Designing a nanobody against a DUF3606 protein

A helical tyrosine stands out in the binding site on the target, a DUF3606 domain-containing protein from Luteibacter anthropi. It lies near a tryptophan and a leucine, with the target's N-terminal loop running alongside. The structures described here, and every reported gain, loss or tie, were computational estimates rather than measurements.

Target sequence: MNVVGINTTDLSKIRIDINQATDLRYWMRNLGVTAHELCLAVAAAGDVPTDVRAEIRRRRRMFAPDRA

Starting nanobody sequence: EVQLQASGGGLVQAGGSLRLSCAASGRTFDTNIMAWFRQAPGKEREFVTAILLAISKASYTDSVKGRFTISRDNAKNTVYLEMNSLKPEDTAVYYCATSRYFDSSSYTRPSSYDYWGQGTQVTVSS

In silico complex, binder last:
């Protein structure tokens, strides 16, 4: 049985680490964004997932076709 | 859609151990978090533990910390719950659940999960 080491943490306080490849891929999937979009959102909003999600939503509203 | 199959329940004496399995099939791309909930007779389903799959981070409800361990098999779409030092109050039907989306403010609520397995009965006798 190939069991991966599991880090116990408080998932309510989890942070995004775009410098770890597995984190980058996970959060791209979870948030439905490209790596570029994720990196821009983290640069603008920090590494808290709820803040990053809000920033992604803000950027998408700003560039929506009805507003271009 | 995702199908989940929970197994490994049974009858065990207090202080004993069991290992539950939850196997996922179908659109496993839609599985980003997997969780175990349990429901004792006459009670609401309650959160036990969850794992964020690809990054292997997990959280536990306080009453099981140090006794239960969630893990995953990288070669399979399977999550395990190893239960040690079992107590009669752990008696419940255990359900596995999964979602494509993780939300740090709501992951302990059953309503946050899109796919549910059939329950597996765990009975701990004194």
């Amino acid at each position: 049985m190939n069991v991966v080491g599991i880090n116990t943490t408080d998932l309510s306080k989890i942070r995004i680490d775009i410098n770890q490849a597995t984190d980058l891929r996970y959060w791209m999937r979870n948030l439905g964004v490209t790596a570029h979009e994720l990196c821009l959102a983290v640069a603008a909003a920090g590494d808290v997932p709820t803040d990053v999600r809000a920033e992604i939503r803000r950027r998408r509203r700003m560039f929506a076709p009805d507003r271009a | 859609e995702v199908q989940l199959q929970a197994s490994g329940g049974g009858l065990v004496q207090a202080g004993g151990s069991l290992r539950l399995s939850c196997a996922a099939s179908g659109r496993t791309f839609d599985t980003n978090i997997m969780a175990w909930f349990r429901q004792a007779p006459g009670k609401e389903r309650e959160f036990v533990t969850a794992i964020l799959l690809a990054i292997s981070k997990a959280s536990y409800t306080d009453s099981v910390k140090g006794r239960f361990t969630i893990s995953r098999d990288n070669a399979k779409n399977t999550v395990y719950l190893e239960m040690n030092s079992l107590k009669p109050e752990d008696t419940a039907v255990y359900y596995c659940a999964t979602s494509r989306y993780f939300d740090s403010s709501s992951y302990t609520r059953p309503s946050s999960y899109d796919y549910w397995g059939q329950g597996t009965q765990v009975t701990v006798s004194s």

Both chains were numbered sequentially, without an antibody numbering scheme. In the starting model, the binder's CDR1 met the target helix at Y26 and R29. CDR2 touched the same helix and paired its backbone with the target loop at N7 and T9, while CDR3 reached the target's L11, S12, I14, W27 and N30. Each variant was made from, and compared with, the best design so far, called the reference.

The first variant carried K57→R in CDR2, where the lysine had rested against the target's T9. Predicted affinity held steady, and the reference was kept. The arginine preserved that contact and added a salt bridge to the target's D23, while binder N32 gained a hydrogen bond to the target's N30. Exposed charges pay to shed water, which may have cancelled the benefit.

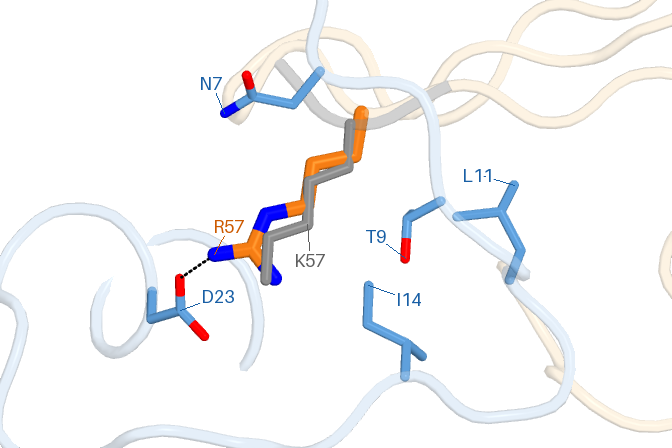
K57→R near target T9 and D23, with the old side chain in gray, the new one in orange and target residues in blue. Throughout, dashed lines are the polar contacts of just the one model drawn; the text counts only contacts that most of the models share.

S104→Y replaced a CDR3 serine that had lain against the target's S12. The variant was likely a poorer binder than the reference. It could not be placed reliably on the target, so crowding by the much larger ring remained a conjecture.

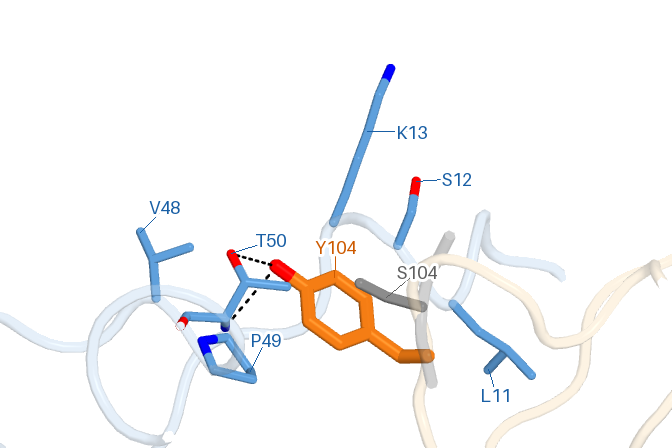
S104→Y with target L11, S12, K13 and T50.

F29→R/L52→F/F102→M altered all three CDRs. Binder F29 had made a backbone hydrogen bond to the target's R29, L52 had touched the target's L11 and Y26, and F102 had packed against its L11, I14 and W27 while bonding through the backbone to its N30. The predicted verdict was strongly unfavorable. No dependable binding arrangement emerged. Reshaping two hydrophobic contacts at once was a plausible cause, but no single substitution could be blamed.

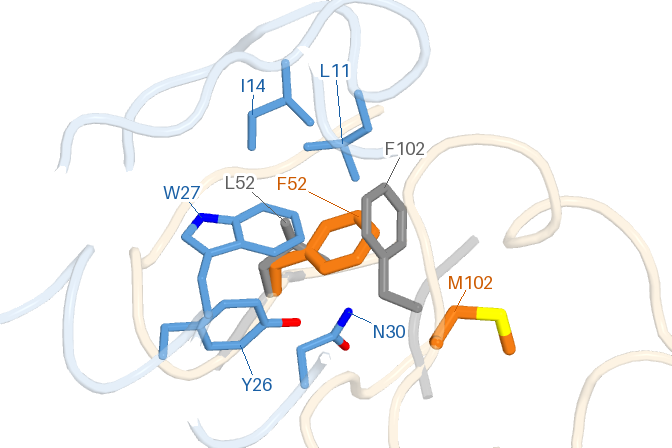
L52→F and F102→M, laid onto the earlier design's pose, with target L11, I14, Y26 and W27.

Y107→I changed a CDR3 tyrosine that had leaned on the target's L11. This binder was a weaker predicted hit than the reference. Its position on the target was uncertain, although a short, branched side chain might cover the leucine less well than a broad ring.

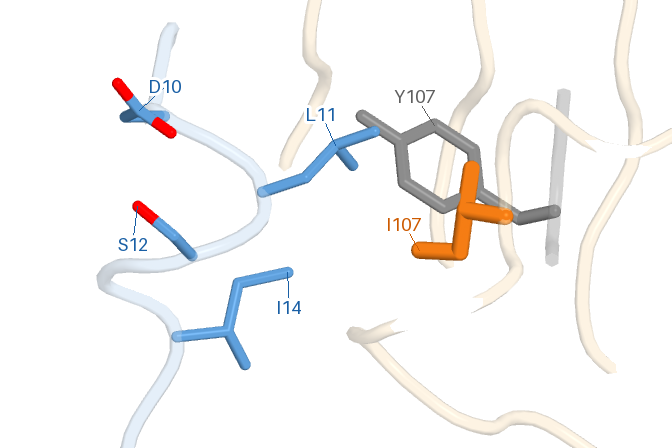
Y107→I with target D10, L11 and S12.

I55→L exchanged isomers in CDR2, where the isoleucine had contacted the target helix at T22, D23 and Y26. The computed effect on binding was positive, and the variant became the reference. Leucine touched D23 and Y26 but added no partner. Branching one carbon farther from the backbone may simply have let it sit more comfortably against the helix.

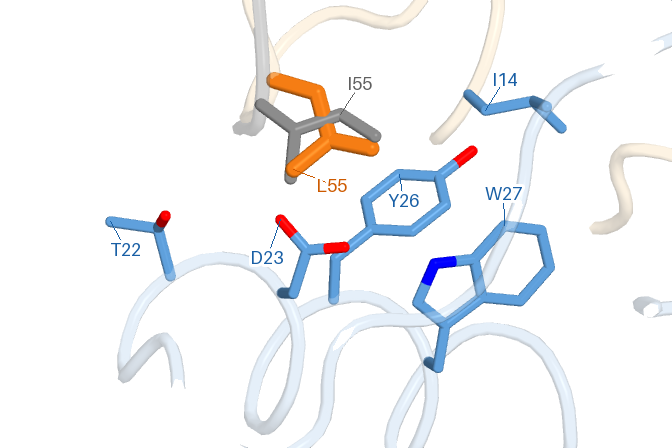
I55→L with target T22, D23 and Y26.

In T28→Y/N32→W/F102→Y, the binder's threonine had only grazed the target's R29, the asparagine had touched Y26 and hydrogen-bonded to R29, and the phenylalanine had occupied the L11, I14 and W27 patch. Predicted affinity declined. Y28 remained marginal, W32 found no stable partner, and Y102 bonded to the backbone of the target's L11 but lost its I14 and N30. Either the bulky tryptophan or the added hydroxyl could have disturbed the fit.

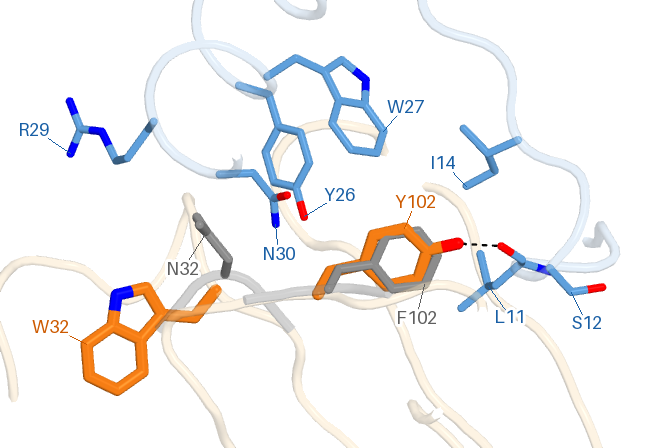
N32→W and F102→Y with target L11, I14, Y26, W27 and R29.

N32→T/A58→T/F102→M changed two of those positions along with CDR2's A58, whose backbone had paired with the target's N7 and T9. The result was likely a poorer binder than the reference. T32 bonded to the target's N30, but M102 only brushed the hydrophobic patch. The backbone pairing also slipped by one residue, with T58 bonding to the target's I6 and T8. The slip and the missing ring were both plausible costs and could not be separated.

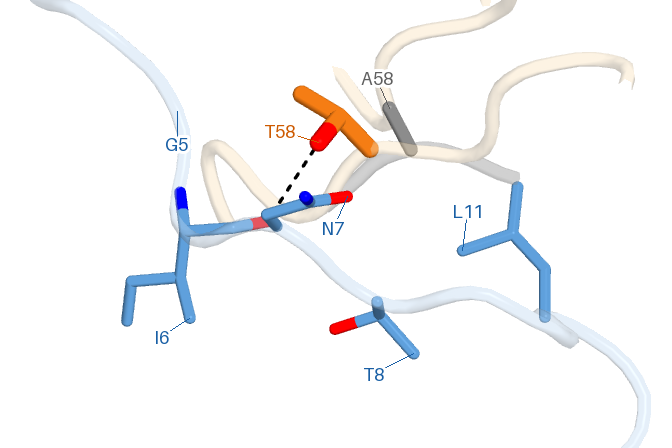
A58→T with target G5, I6, N7 and T8.

F29→W/S104→L/Y107→N replaced residues that had contacted, respectively, the target's R29, its S12, and its L11 and S12. The computed verdict was unfavorable. W29 had no lasting contact, and N107 retained only L11. L104 reached the target's I14 and W27, while binder F102 lost both, along with L11. The leucine appeared to have displaced a better occupant of the patch, though it was not tested alone.

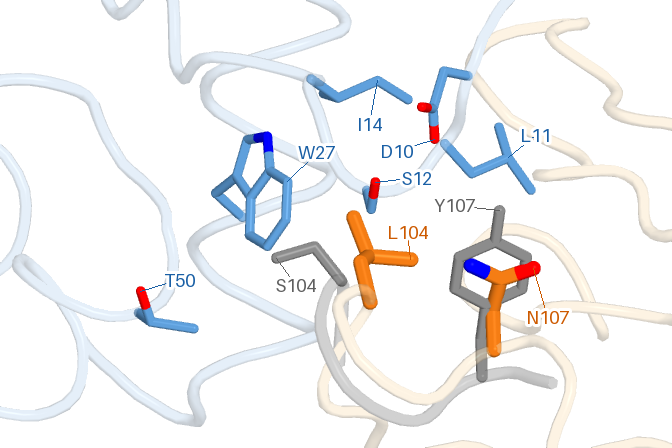
S104→L and Y107→N with target L11, S12, I14 and W27.

Y101→K changed a CDR3 tyrosine that had scarcely reached the target's N30. This binder was a stronger predicted hit and became the reference, keeping L55. The lysine was just as peripheral. Elsewhere, binder N32 gained a hydrogen bond to the target's Y26, and L55 lost the target's D23. These small shifts did not clearly explain the gain.

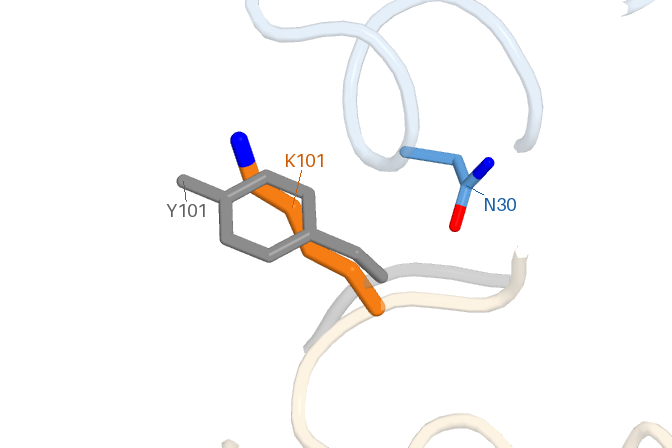
Y101→K beside target N30.

I51→F enlarged a CDR2 residue that had packed against the target's I6. The modelled effect on binding was negative. Phenylalanine still touched I6, while binder F29 stopped packing against the target's R29. The ring may have nudged neighboring loops without gaining anything in return.

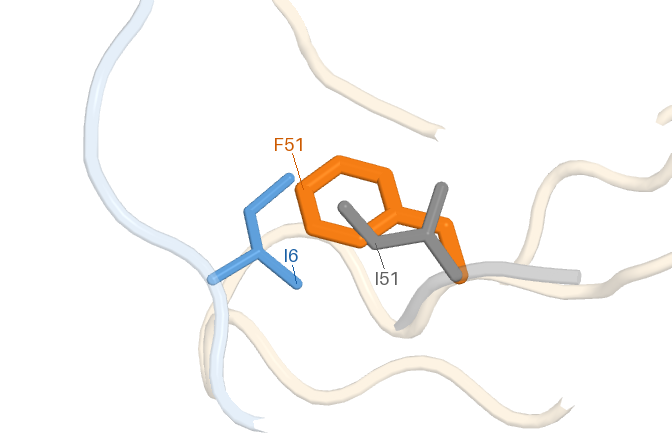
I51→F beside target I6.

N32→A shortened the CDR1 asparagine, which by then packed against the target's Y26 and hydrogen-bonded to both Y26 and N30. Predicted affinity fell sharply. Alanine made no persistent contact, and binder F29 lost its hold on the target's R29. A methyl group was probably too small to secure CDR1 to the helix.

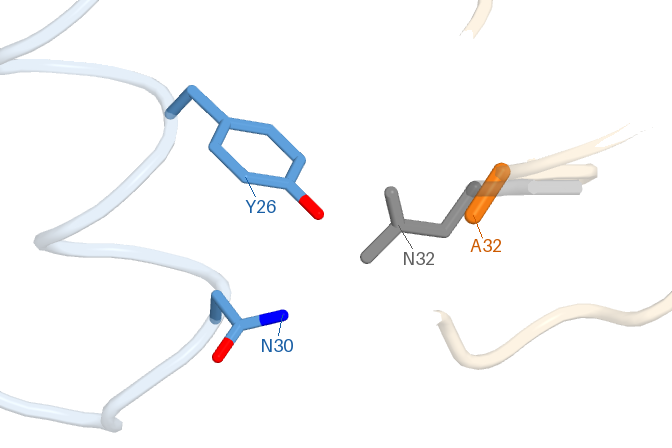
N32→A with target Y26 and N30.

N32→I replaced the same asparagine, and its bonds to the target's Y26 and N30, with a larger nonpolar residue. The variant was likely on par with the reference, which was retained. Isoleucine spread across the target's Y26, R29 and N30 and made a backbone hydrogen bond to Y26. Broader packing apparently compensated for the lost polar side chain.

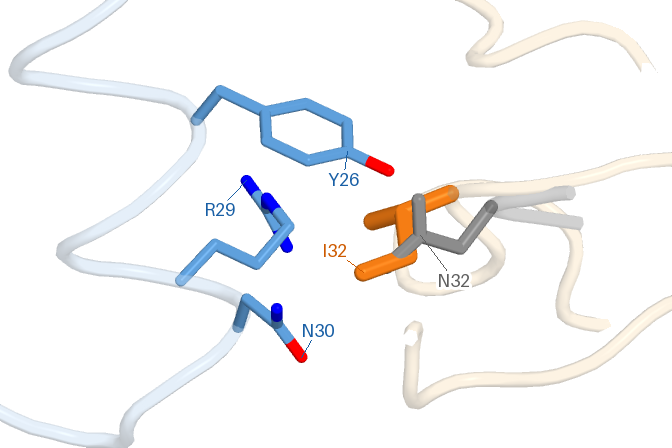
N32→I with target Y26, R29 and N30.

S59→N altered a CDR2 serine that had touched the target's L11 and hydrogen-bonded to the backbone of its T9. The predicted verdict was strongly unfavorable. Asparagine touched both residues but lost the bond. Binder N32 also traded its bonds to the target's Y26 and N30 for one to R29, and A54 left Y26. The short hydroxyl probably suited a spacing that the longer amide could not match.

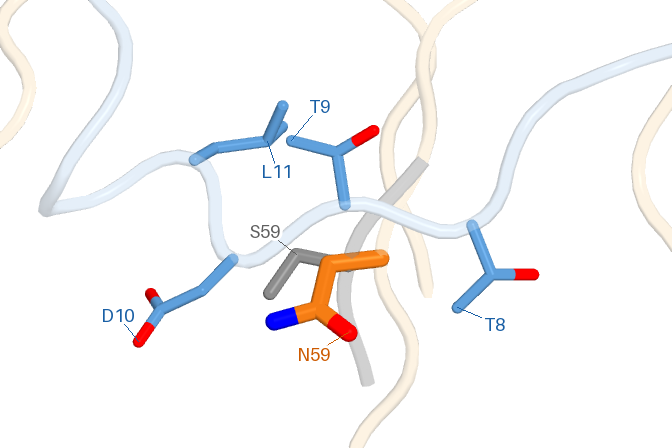
S59→N with target T9, D10 and L11.

N32→D/S56→N/S105→L again involved every CDR. N32 had bonded to the target's Y26 and N30, S56 had paired backbones with its N7, and S105 had hardly touched its T50. The binder was a stronger predicted hit, and all three substitutions joined L55 and K101 in the new reference. D32 kept the Y26 bond, N56 added packing against the target's I6, and L105 settled on its T50. Binder K101 now bonded to the backbone of the target's N30, although F29 let go of the target's R29. The extra packing may have helped, but the credit could not be divided.

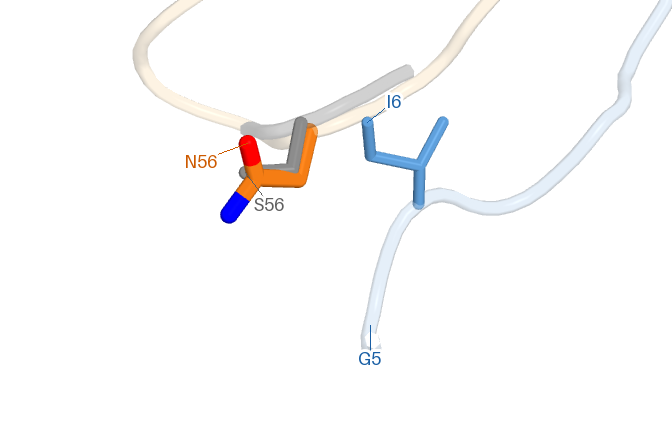
S56→N with target G5 and I6.

N56→G removed the side chain that lay against the target's I6, at a position whose backbone paired with its N7. The computed effect on binding was negative. Glycine only skimmed N7, and binder I51 also lost I6. Its flexibility probably loosened the pairing that both serine and asparagine had supported.

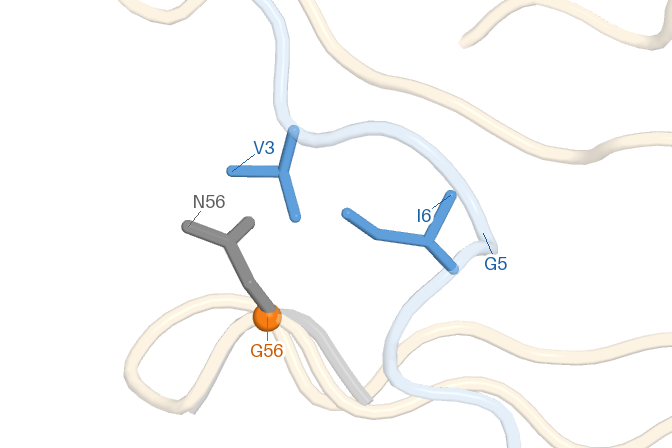
N56→G with target V3, G5 and I6.

A58→L enlarged the alanine whose backbone had bonded to the target's N7 and T9. Predicted affinity declined. Leucine touched the target's G5 and N7, but both backbone bonds disappeared, as did the contacts of binder I51 and N56 with that loop. A new bond from Y107 to the target's D10 did not make up the difference. As the threonine-containing variant had also suggested, this position seemed to leave little room beyond a methyl group.

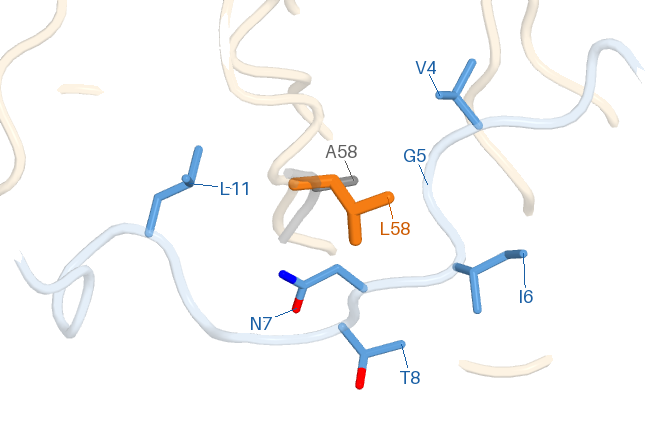
A58→L with target G5, I6, N7 and T8.

D32→V replaced the aspartate that had packed against and hydrogen-bonded to the target's Y26. The variant was likely a far poorer binder than the reference. Valine kept only the packing, and binder K101 lost its contacts with the target's N30. Valine seemed to offer neither the polar bond of asparagine and aspartate nor the reach that isoleucine had shown in an earlier background.

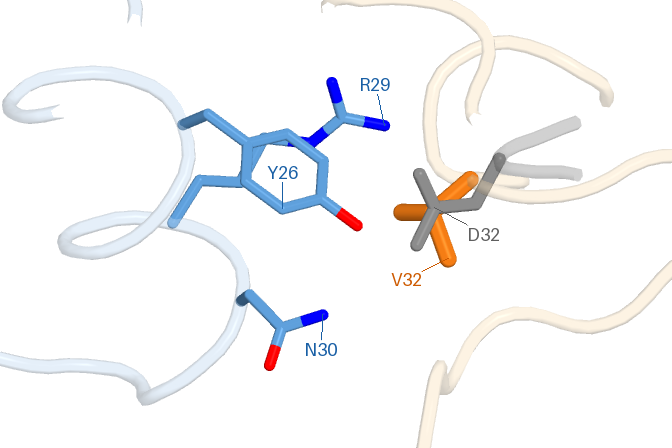
D32→V with target Y26, R29 and N30.

The best design overall therefore carried N32→D/I55→L/S56→N/Y101→K/S105→L. It was predicted to bind far better than the starting nanobody, with a confidently modelled interface that also included a salt bridge from binder D103 to the target's R53.

Final nanobody sequence: EVQLQASGGGLVQAGGSLRLSCAASGRTFDTDIMAWFRQAPGKEREFVTAILLALNKASYTDSVKGRFTISRDNAKNTVYLEMNSLKPEDTAVYYCATSRKFDSLSYTRPSSYDYWGQGTQVTVSS

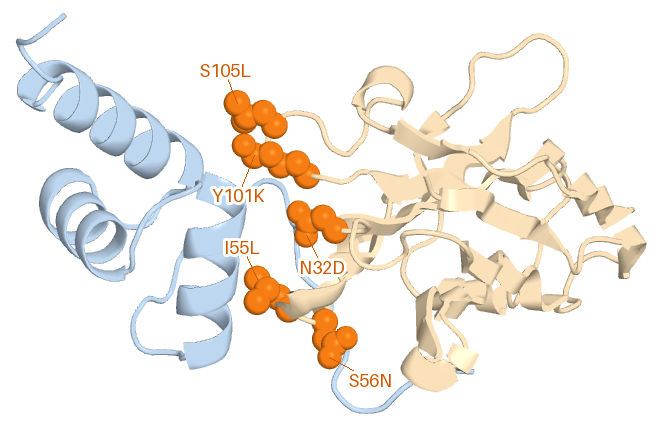
The final complex, with the target in pale blue, the binder in pale orange and side chains that differ from the start as orange spheres.

Taken together, the predictions favored a binder that held both the target's helix and its N-terminal loop. At the target's Y26, they favored aspartate or asparagine at binder position 32, with isoleucine tolerated, and leucine over isoleucine at 55. Along the target's I6 to T9, they favored intact backbone pairing, supported by isoleucine at 51, asparagine at 56, a small alanine at 58 and the serine hydroxyl at 59. The target's L11, I14 and W27 were best served by F102, flanked by L52 and Y107, although positions 52 and 102 were changed only in combinations. Lysine at 101 was preferred to tyrosine, and leucine at 105 belonged to a favorable trio. The predictions argued against added bulk at 51, 58, 59 and 104, glycine at 56, loss of the ring at 107, and alanine or valine at 32.